# Shaping a nanobody against a HicB-like antitoxin

A tyrosine in a loop near the target's C-terminus marks this site, with five side chains of the starting nanobody gathered around it. The target is a HicB-like antitoxin from Lachnospiraceae.

Target sequence: MTFIYPSVIKEENGVFKGFFPDLDKVTFEGNDINTAIDDAQAVLYDFIRVELTEEDSPQLPSVSDESELNLSDGEFVRNICVHFRYTEGWDE

Starting nanobody: QLQLVESGGGLVQAGGSMRLSCAASGSFENYLMGWHRQAPGKQRELVAAILNEFIDYDDSVKGRFTISRDNTKNTVYLQMNSLKVEDTAVYYCARLYFSGDGPKNYWGQGTQVTVSS

Predicted structure:
């Protein structure tokens, strides 16, 4: 299954920093845009993995539409995509 | 423990439509729910999966089948259109898990779908 969340990124002093508006306290950075996106994918993957392993009512936040984001000057959006495989039960 | 009961199966002519229902004993919000099928002499295969707004289909049914849910009724649906003889199988509803640390799948009893030419 594929999961997609928008991220908000800004370049300051040659460093790209970003966060996920829909995820609490999930941030990322990189020395270039590609490194920042790789970090964004890694942190999003870990967030989704942790949520999907919760036995009690796991919480996946609703995905904001880009038009709902109040961007500051110099901020831009990147959609971050991660993919998970299904596990079939091995005990019936 | 989540209990699942499939219904809506039966006999249908090729090109026809059928809707399967999977009633859950409790809330399945944020659960990965799916439909599998097993044809005679074949392994059970994933048909469709839903987790909140996230949906996935097997390529063989994409564009013909639609998975949906009704949280107020704790029910997952599989709308099957343009049915083919190859769609003949027992259809199972399940709570699914992702690879890694996920718990086991939990299966319903199944409902027979037979597509006649």

Nothing here is measured; structures and outcomes alike are computed predictions. Numbering runs sequentially along each chain and follows no antibody scheme.

That tyrosine is target Tyr86, and the site also takes in the target's Met1, Phe3, Leu52 and Phe84. Each step mutates the running best nanobody and is judged against it.

## Step 1: Asp56 to Tyr

Binder Asp56, in CDR2, touches target Met1 and hydrogen-bonds to Tyr86. Would dropping the Tyr56 variant mean missing a better binder?

Result: No, predicted binding declines. No reliable pose emerges; perhaps the ring cannot replace aspartate's hydrogen bond.

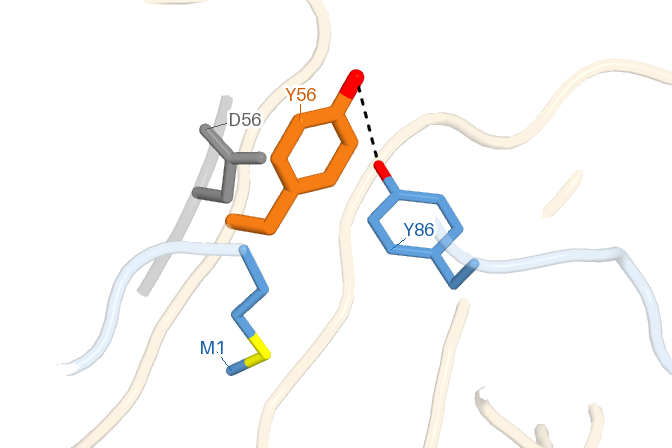
Asp56 to Tyr beside target Met1 and Tyr86, with the old side chain gray, the new one orange and target residues blue. These views use one predicted model apiece and draw its polar contacts as dashes; only those that persist from model to model count as bonds in the text.

## Step 2: Phe98 to Trp, Ser99 to Ile

In CDR3, Phe98 nestles among target Met1, Phe3, Leu52, Phe84 and Tyr86, while Ser99 pairs backbones with target Arg85. Do Trp98 and Ile99 weaken binding?

Result: Yes, the predicted loss is large. The binder cannot be placed with confidence, possibly because the larger side chains crowd the interface.

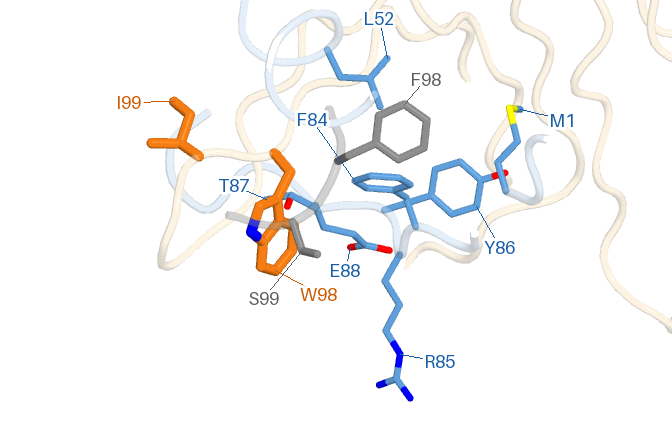
Phe98 to Trp and Ser99 to Ile, overlaid on the earlier pose near target Phe84, Arg85 and Tyr86.

## Step 3: Tyr97 to Arg, Gly100 to Leu

In CDR3, Tyr97 pairs backbones with target Thr87, which Gly100 only grazes. Is the variant with Arg97 and Leu100 better, worse or tied?

Result: Better in the prediction, and both mutations carry forward. Arg97 keeps the pairing, and Leu100 rests against target Arg49, Leu52, Thr53 and Phe84. Covering this largely nonpolar patch plausibly outweighs hydrogen bonds lost elsewhere, though neither mutation is tested alone.

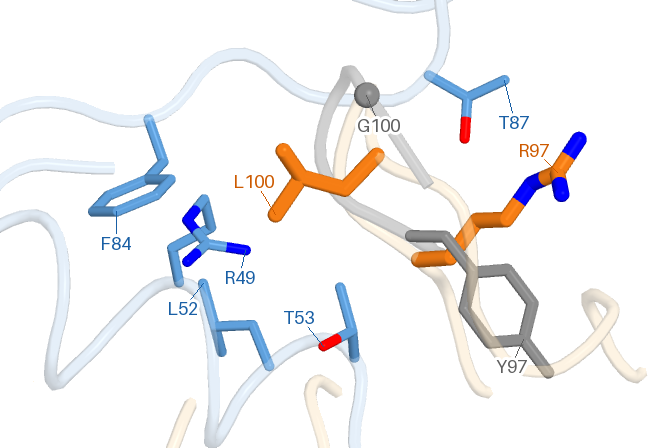
Tyr97 to Arg and Gly100 to Leu with target Arg49, Leu52, Thr53, Phe84 and Thr87.

## Step 4: Asn52 to Asp, Phe98 to Trp

Binder Asn52, in CDR2, brushes target Leu60, and Phe98 occupies the hydrophobic center. How would a binder carrying Asp52 and Trp98 fare?

Result: Likely far worse than the running best. Asp52 stays marginal, and Trp98 keeps its neighbors while adding target Arg85. The contacts do not explain the drop.

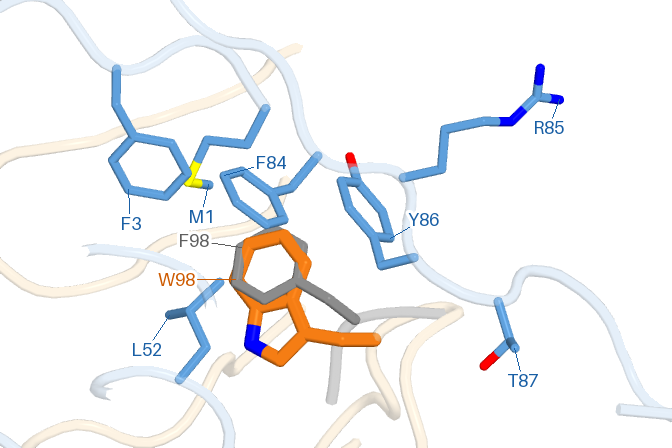
Phe98 to Trp among target Met1, Phe3, Leu52, Phe84 and Tyr86.

## Step 5: Asn52 to Pro

Binder Asn52 still scarcely reaches target Leu60. Would skipping proline here cost us a better binder?

Result: No, predicted binding falls steeply, with no dependable pose. Proline restricts the backbone, so asparagine may matter for the shape of CDR2.

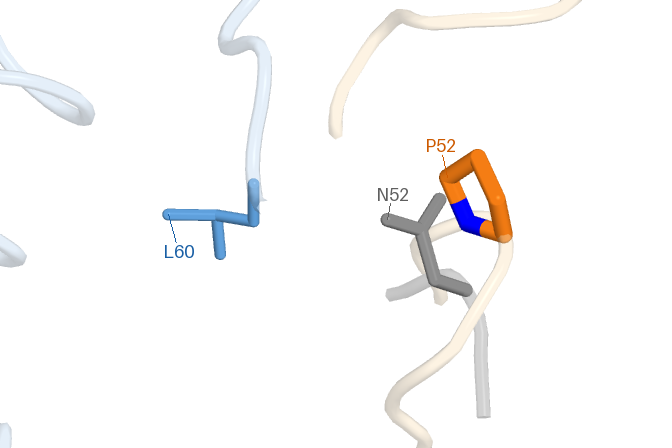
Asn52 to Pro near target Leu60.

## Step 6: Asn30 to Trp, Tyr31 to Leu

Both CDR1 residues lie against target Pro58, and Asn30 hydrogen-bonds to its backbone. Do Trp30 and Leu31 weaken binding?

Result: Yes, greatly, as modelled. The pose is uncertain; tryptophan may be too bulky for this edge.

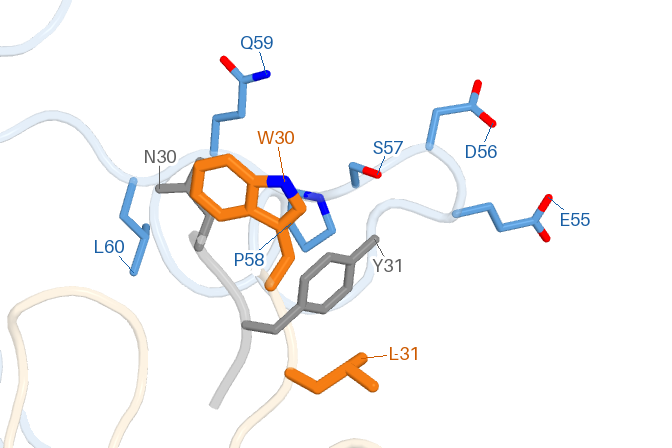
Asn30 to Trp and Tyr31 to Leu along target Glu55 through Leu60.

## Step 7: Phe54 to Gly, Phe98 to Tyr

Binder Phe54, in CDR2, covers target Met1, Phe3, Tyr5 and Val63, sharing the first two with Phe98. Which tag fits Gly54 with Tyr98: better, worse or tie?

Result: Worse, by a wide predicted margin, and without a trustworthy pose. Removing one ring or burying a hydroxyl on the other could each be costly.

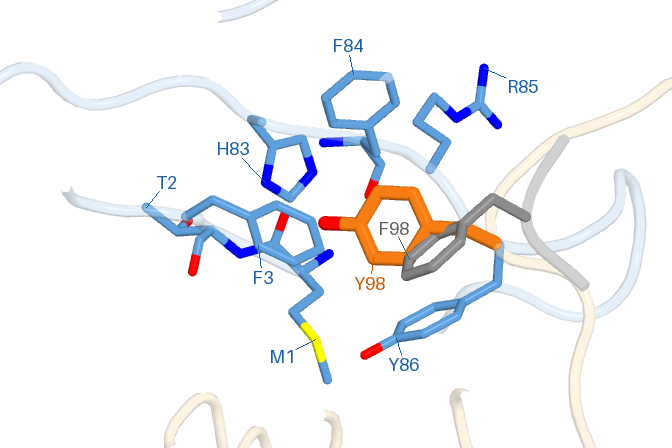
Phe98 to Tyr, overlaid on the earlier pose near target Met1, Phe3 and Phe84.

## Step 8: Asn30 to Trp, Ala49 to Val

Binder Asn30 contacts target Pro58, and Ala49 in CDR2 sits against target Tyr86. Were the binder to carry Trp30 and Val49, how would it fare?

Result: Likely far worse, with no convincing pose. Trp30 is again a suspect, but valine could also crowd the target's tyrosine.

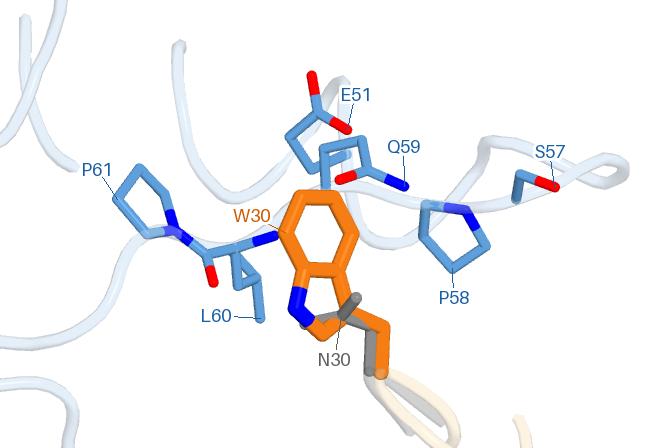
Asn30 to Trp, overlaid on the earlier pose near target Ser57, Pro58 and Gln59.

## Step 9: Pro103 to Asn

Pro103, in CDR3, has no lasting contact with the target. Would leaving out Asn103 mean missing a better binder?

Result: Yes, it is predicted to bind better and carries forward. Asn103 only skims target Glu55 and Asp91, but binder Arg97 gains a salt bridge to Asp91. Removing proline may let the loop settle more favorably.

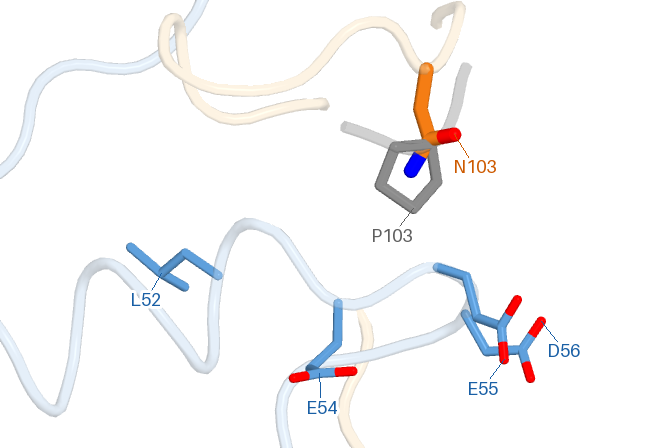
Pro103 to Asn near target Leu52, Glu54 and Glu55.

## Step 10: Gly102 to Pro

Its CDR3 neighbor Gly102 has no steady partner on the target. Does proline here weaken binding?

Result: Yes, sharply, in the prediction. Pro102 finds no partner either, and binder Arg97 loses its salt bridge and a hydrogen bond to target Thr87. The loop may need glycine's flexibility.

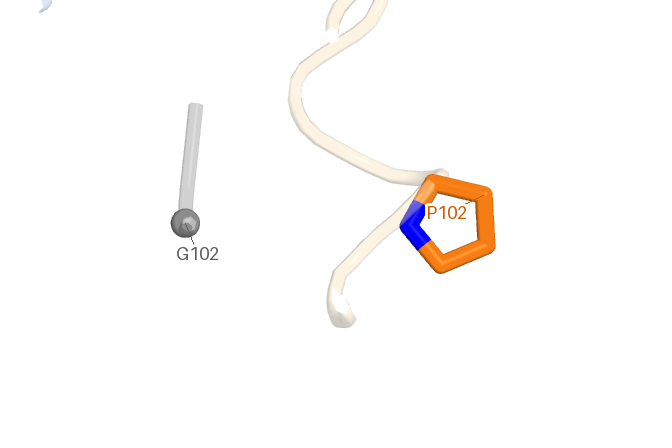
Gly102 to Pro, with the old binder overlaid on the new pose and no target residue close enough to draw.

## Step 11: Phe28 to Val, Tyr31 to Leu

In the running best, neither CDR1 residue touches the target consistently. Is Val28 with Leu31 better, worse or a tie?

Result: Better as computed, and both are kept. Leu31 meets target Ser57, while Val28 stays out of contact. Binder Arg97, Phe98 and Asn103 gain backbone hydrogen bonds to target Thr87, though the Arg97 side chain gives up its hydrogen bond and salt bridge. The binder may seat differently, and either mutation could be responsible.

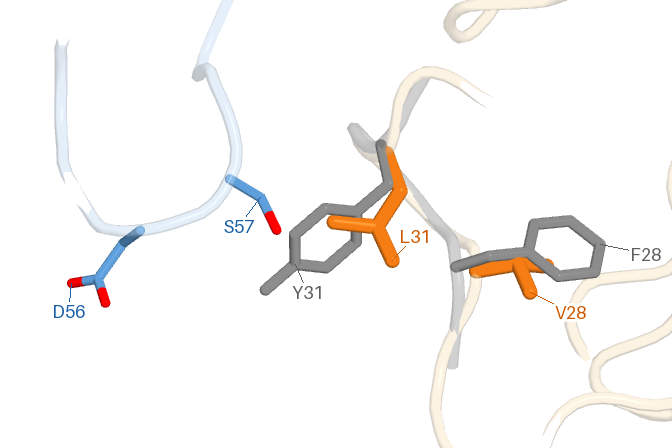
Phe28 to Val and Tyr31 to Leu with the target's Asp56 and Ser57.

## Step 12: Ser99 to Asn, Leu100 to Gln

Binder Ser99 pairs with target Arg85, and Leu100 covers target Leu52, Thr53 and Phe84. How would Asn99 with Gln100 fare?

Result: Likely far below the running best. The pose shifts, Asn99 bonds to target Thr87 instead, and Gln100 holds no steady contact. Losing both the pairing and the nonpolar cover probably hurts.

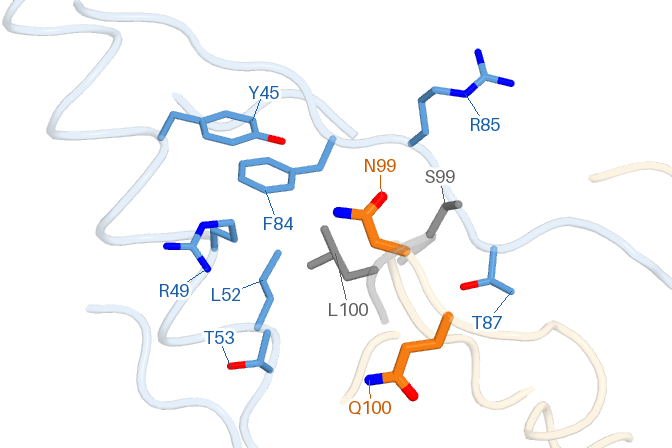
Ser99 to Asn and Leu100 to Gln near target Leu52, Phe84, Arg85 and Thr87.

## Step 13: Asp56 to Glu, Ser99 to Thr

Binder Asp56 hydrogen-bonds to target Tyr86, and Ser99 to target Arg85. Would discarding Glu56 with Thr99 lose us a better binder?

Result: No, predicted binding drops heavily. Glu56 adds bonds to the backbone of target Met1 and Thr2, and Thr99 reaches target Tyr86. Yet three CDR3 backbone bonds to target Thr87 disappear, which may outweigh those gains.

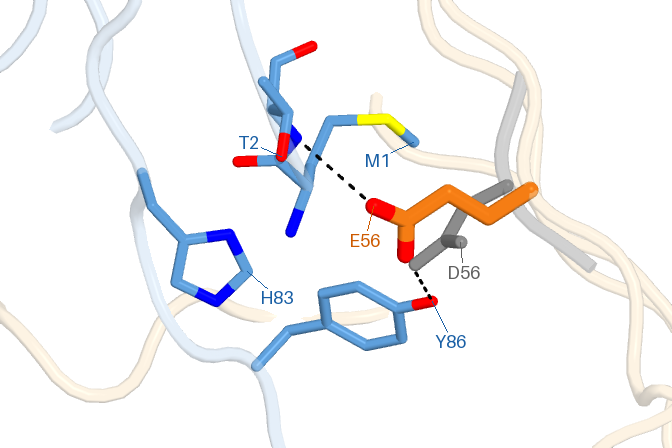
Asp56 to Glu beside target Met1, Thr2 and Tyr86.

## Step 14: Glu53 to His, Asp56 to Leu

In CDR2, Glu53 hydrogen-bonds to the backbone of target Val63, and Asp56 to target Tyr86. Do His53 and Leu56 weaken binding?

Result: Yes, the computed decline is large. No firm pose is found, perhaps because both acidic hydrogen-bond partners are gone.

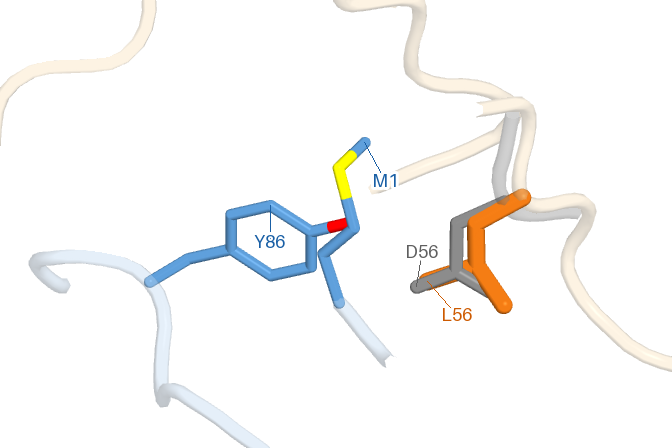
Asp56 to Leu, overlaid on the earlier pose beside target Met1 and Tyr86.

## Step 15: Ser99 to Thr, Leu100 to Asp

Binder Ser99 lies along target Arg85, and Leu100 on the patch around target Leu52. Is Thr99 with Asp100 better, worse or tied?

Result: Far worse, by prediction. Thr99 keeps the pairing, but Asp100 leaves the patch, and two backbone bonds to target Thr87 go. A carboxylate probably suits this surface poorly, though threonine may contribute.

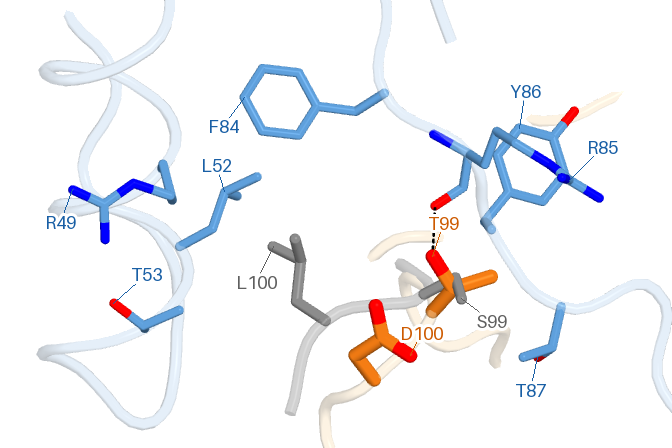
Ser99 to Thr and Leu100 to Asp near target Leu52, Thr53, Phe84 and Arg85.

## Step 16: Leu100 to Gln, Asn105 to Glu

Leu100 covers the same patch, while Asn105, also in CDR3, bonds to the backbone of target Thr87. How would the binder fare with Gln100 and Glu105?

Result: Likely much worse. Gln100 hardly reaches the patch, and Glu105 lands near target Glu88. Lost packing and charge repulsion are both plausible causes.

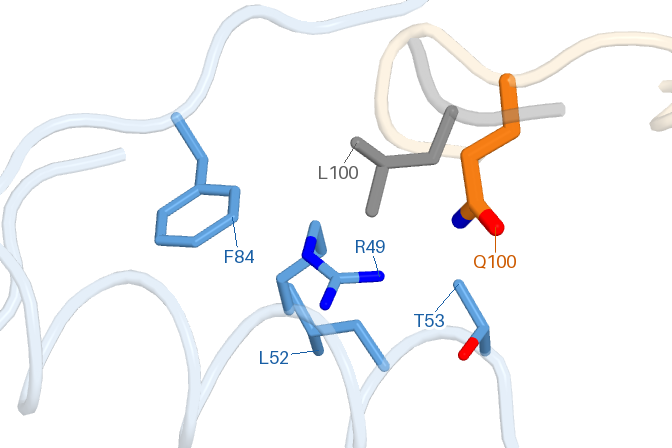
Leu100 to Gln beside target Arg49, Leu52, Thr53 and Phe84.

## Step 17: Asn30 to Ser

Binder Asn30 now leans on target Ser57. Would passing over serine here mean missing a better binder?

Result: No, it is predicted to bind about the same, so Asn30 stays. Ser30 merely brushes target Ser57 and Pro58, suggesting that this contact contributes little.

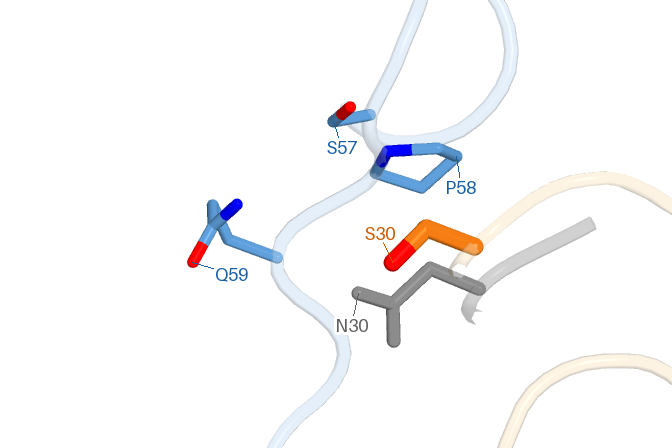
Asn30 to Ser near target Ser57, Pro58 and Gln59.

## Step 18: Ser99 to Ile

Binder Ser99 rests on target Arg85, backbone bonded to backbone. Does isoleucine alone weaken binding?

Result: Yes, severely, as modelled. Ile99 keeps the pairing and reaches target Tyr86, but binder Arg97, Phe98 and Asn103 each lose a backbone bond to target Thr87. Extra bulk probably displaces the loop, which also fits the variants carrying Thr99 or Asn99.

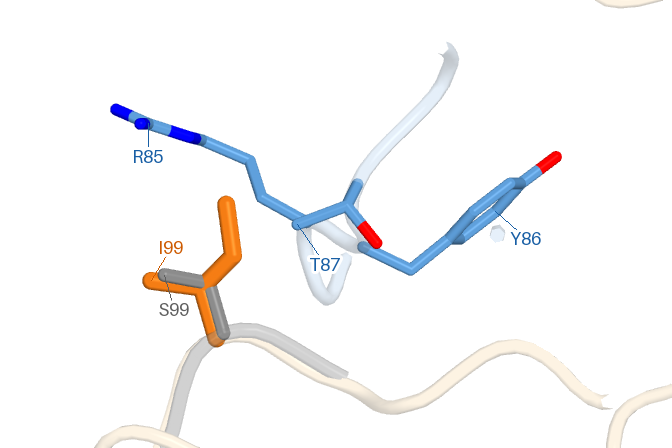
Ser99 to Ile beside target Arg85, Tyr86 and Thr87.

## What this target wants from a binder

The overall best, from step 11, is predicted to be far better than the start. It carries Phe28 to Val, Tyr31 to Leu, Tyr97 to Arg, Gly100 to Leu and Pro103 to Asn, and its interface is modelled with moderate confidence.

Final nanobody: QLQLVESGGGLVQAGGSMRLSCAASGSVENLLMGWHRQAPGKQRELVAAILNEFIDYDDSVKGRFTISRDNTKNTVYLQMNSLKVEDTAVYYCARLRFSLDGNKNYWGQGTQVTVSS

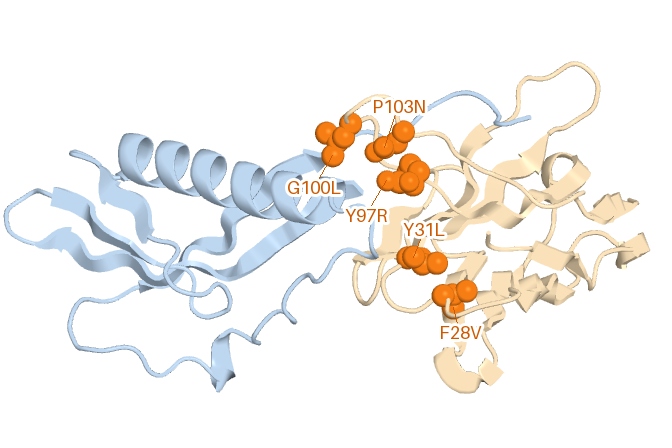
The final complex, with the target pale blue, the binder pale orange and side chains that differ from the start as orange spheres.

The predictions favor a hydrophobic center, with binder Phe54 and Phe98 over target Met1 and Phe3, and binder Leu100 against target Leu52, Thr53 and Phe84. Beside it they favor a short acid, binder Asp56, bonded to target Tyr86. They also favor a CDR3 backbone that follows target Arg85 and Thr87, supported by the binder's small Ser99, flexible Gly102 and Asn103.

They disfavor proline at binder positions 52, 102 and 103, tyrosine at 56 and bulk at 99. On the weaker evidence of paired mutations, they also argue against tryptophan at 30, a larger ring at 98, polar side chains at 100 and an acid at 105 near target Glu88.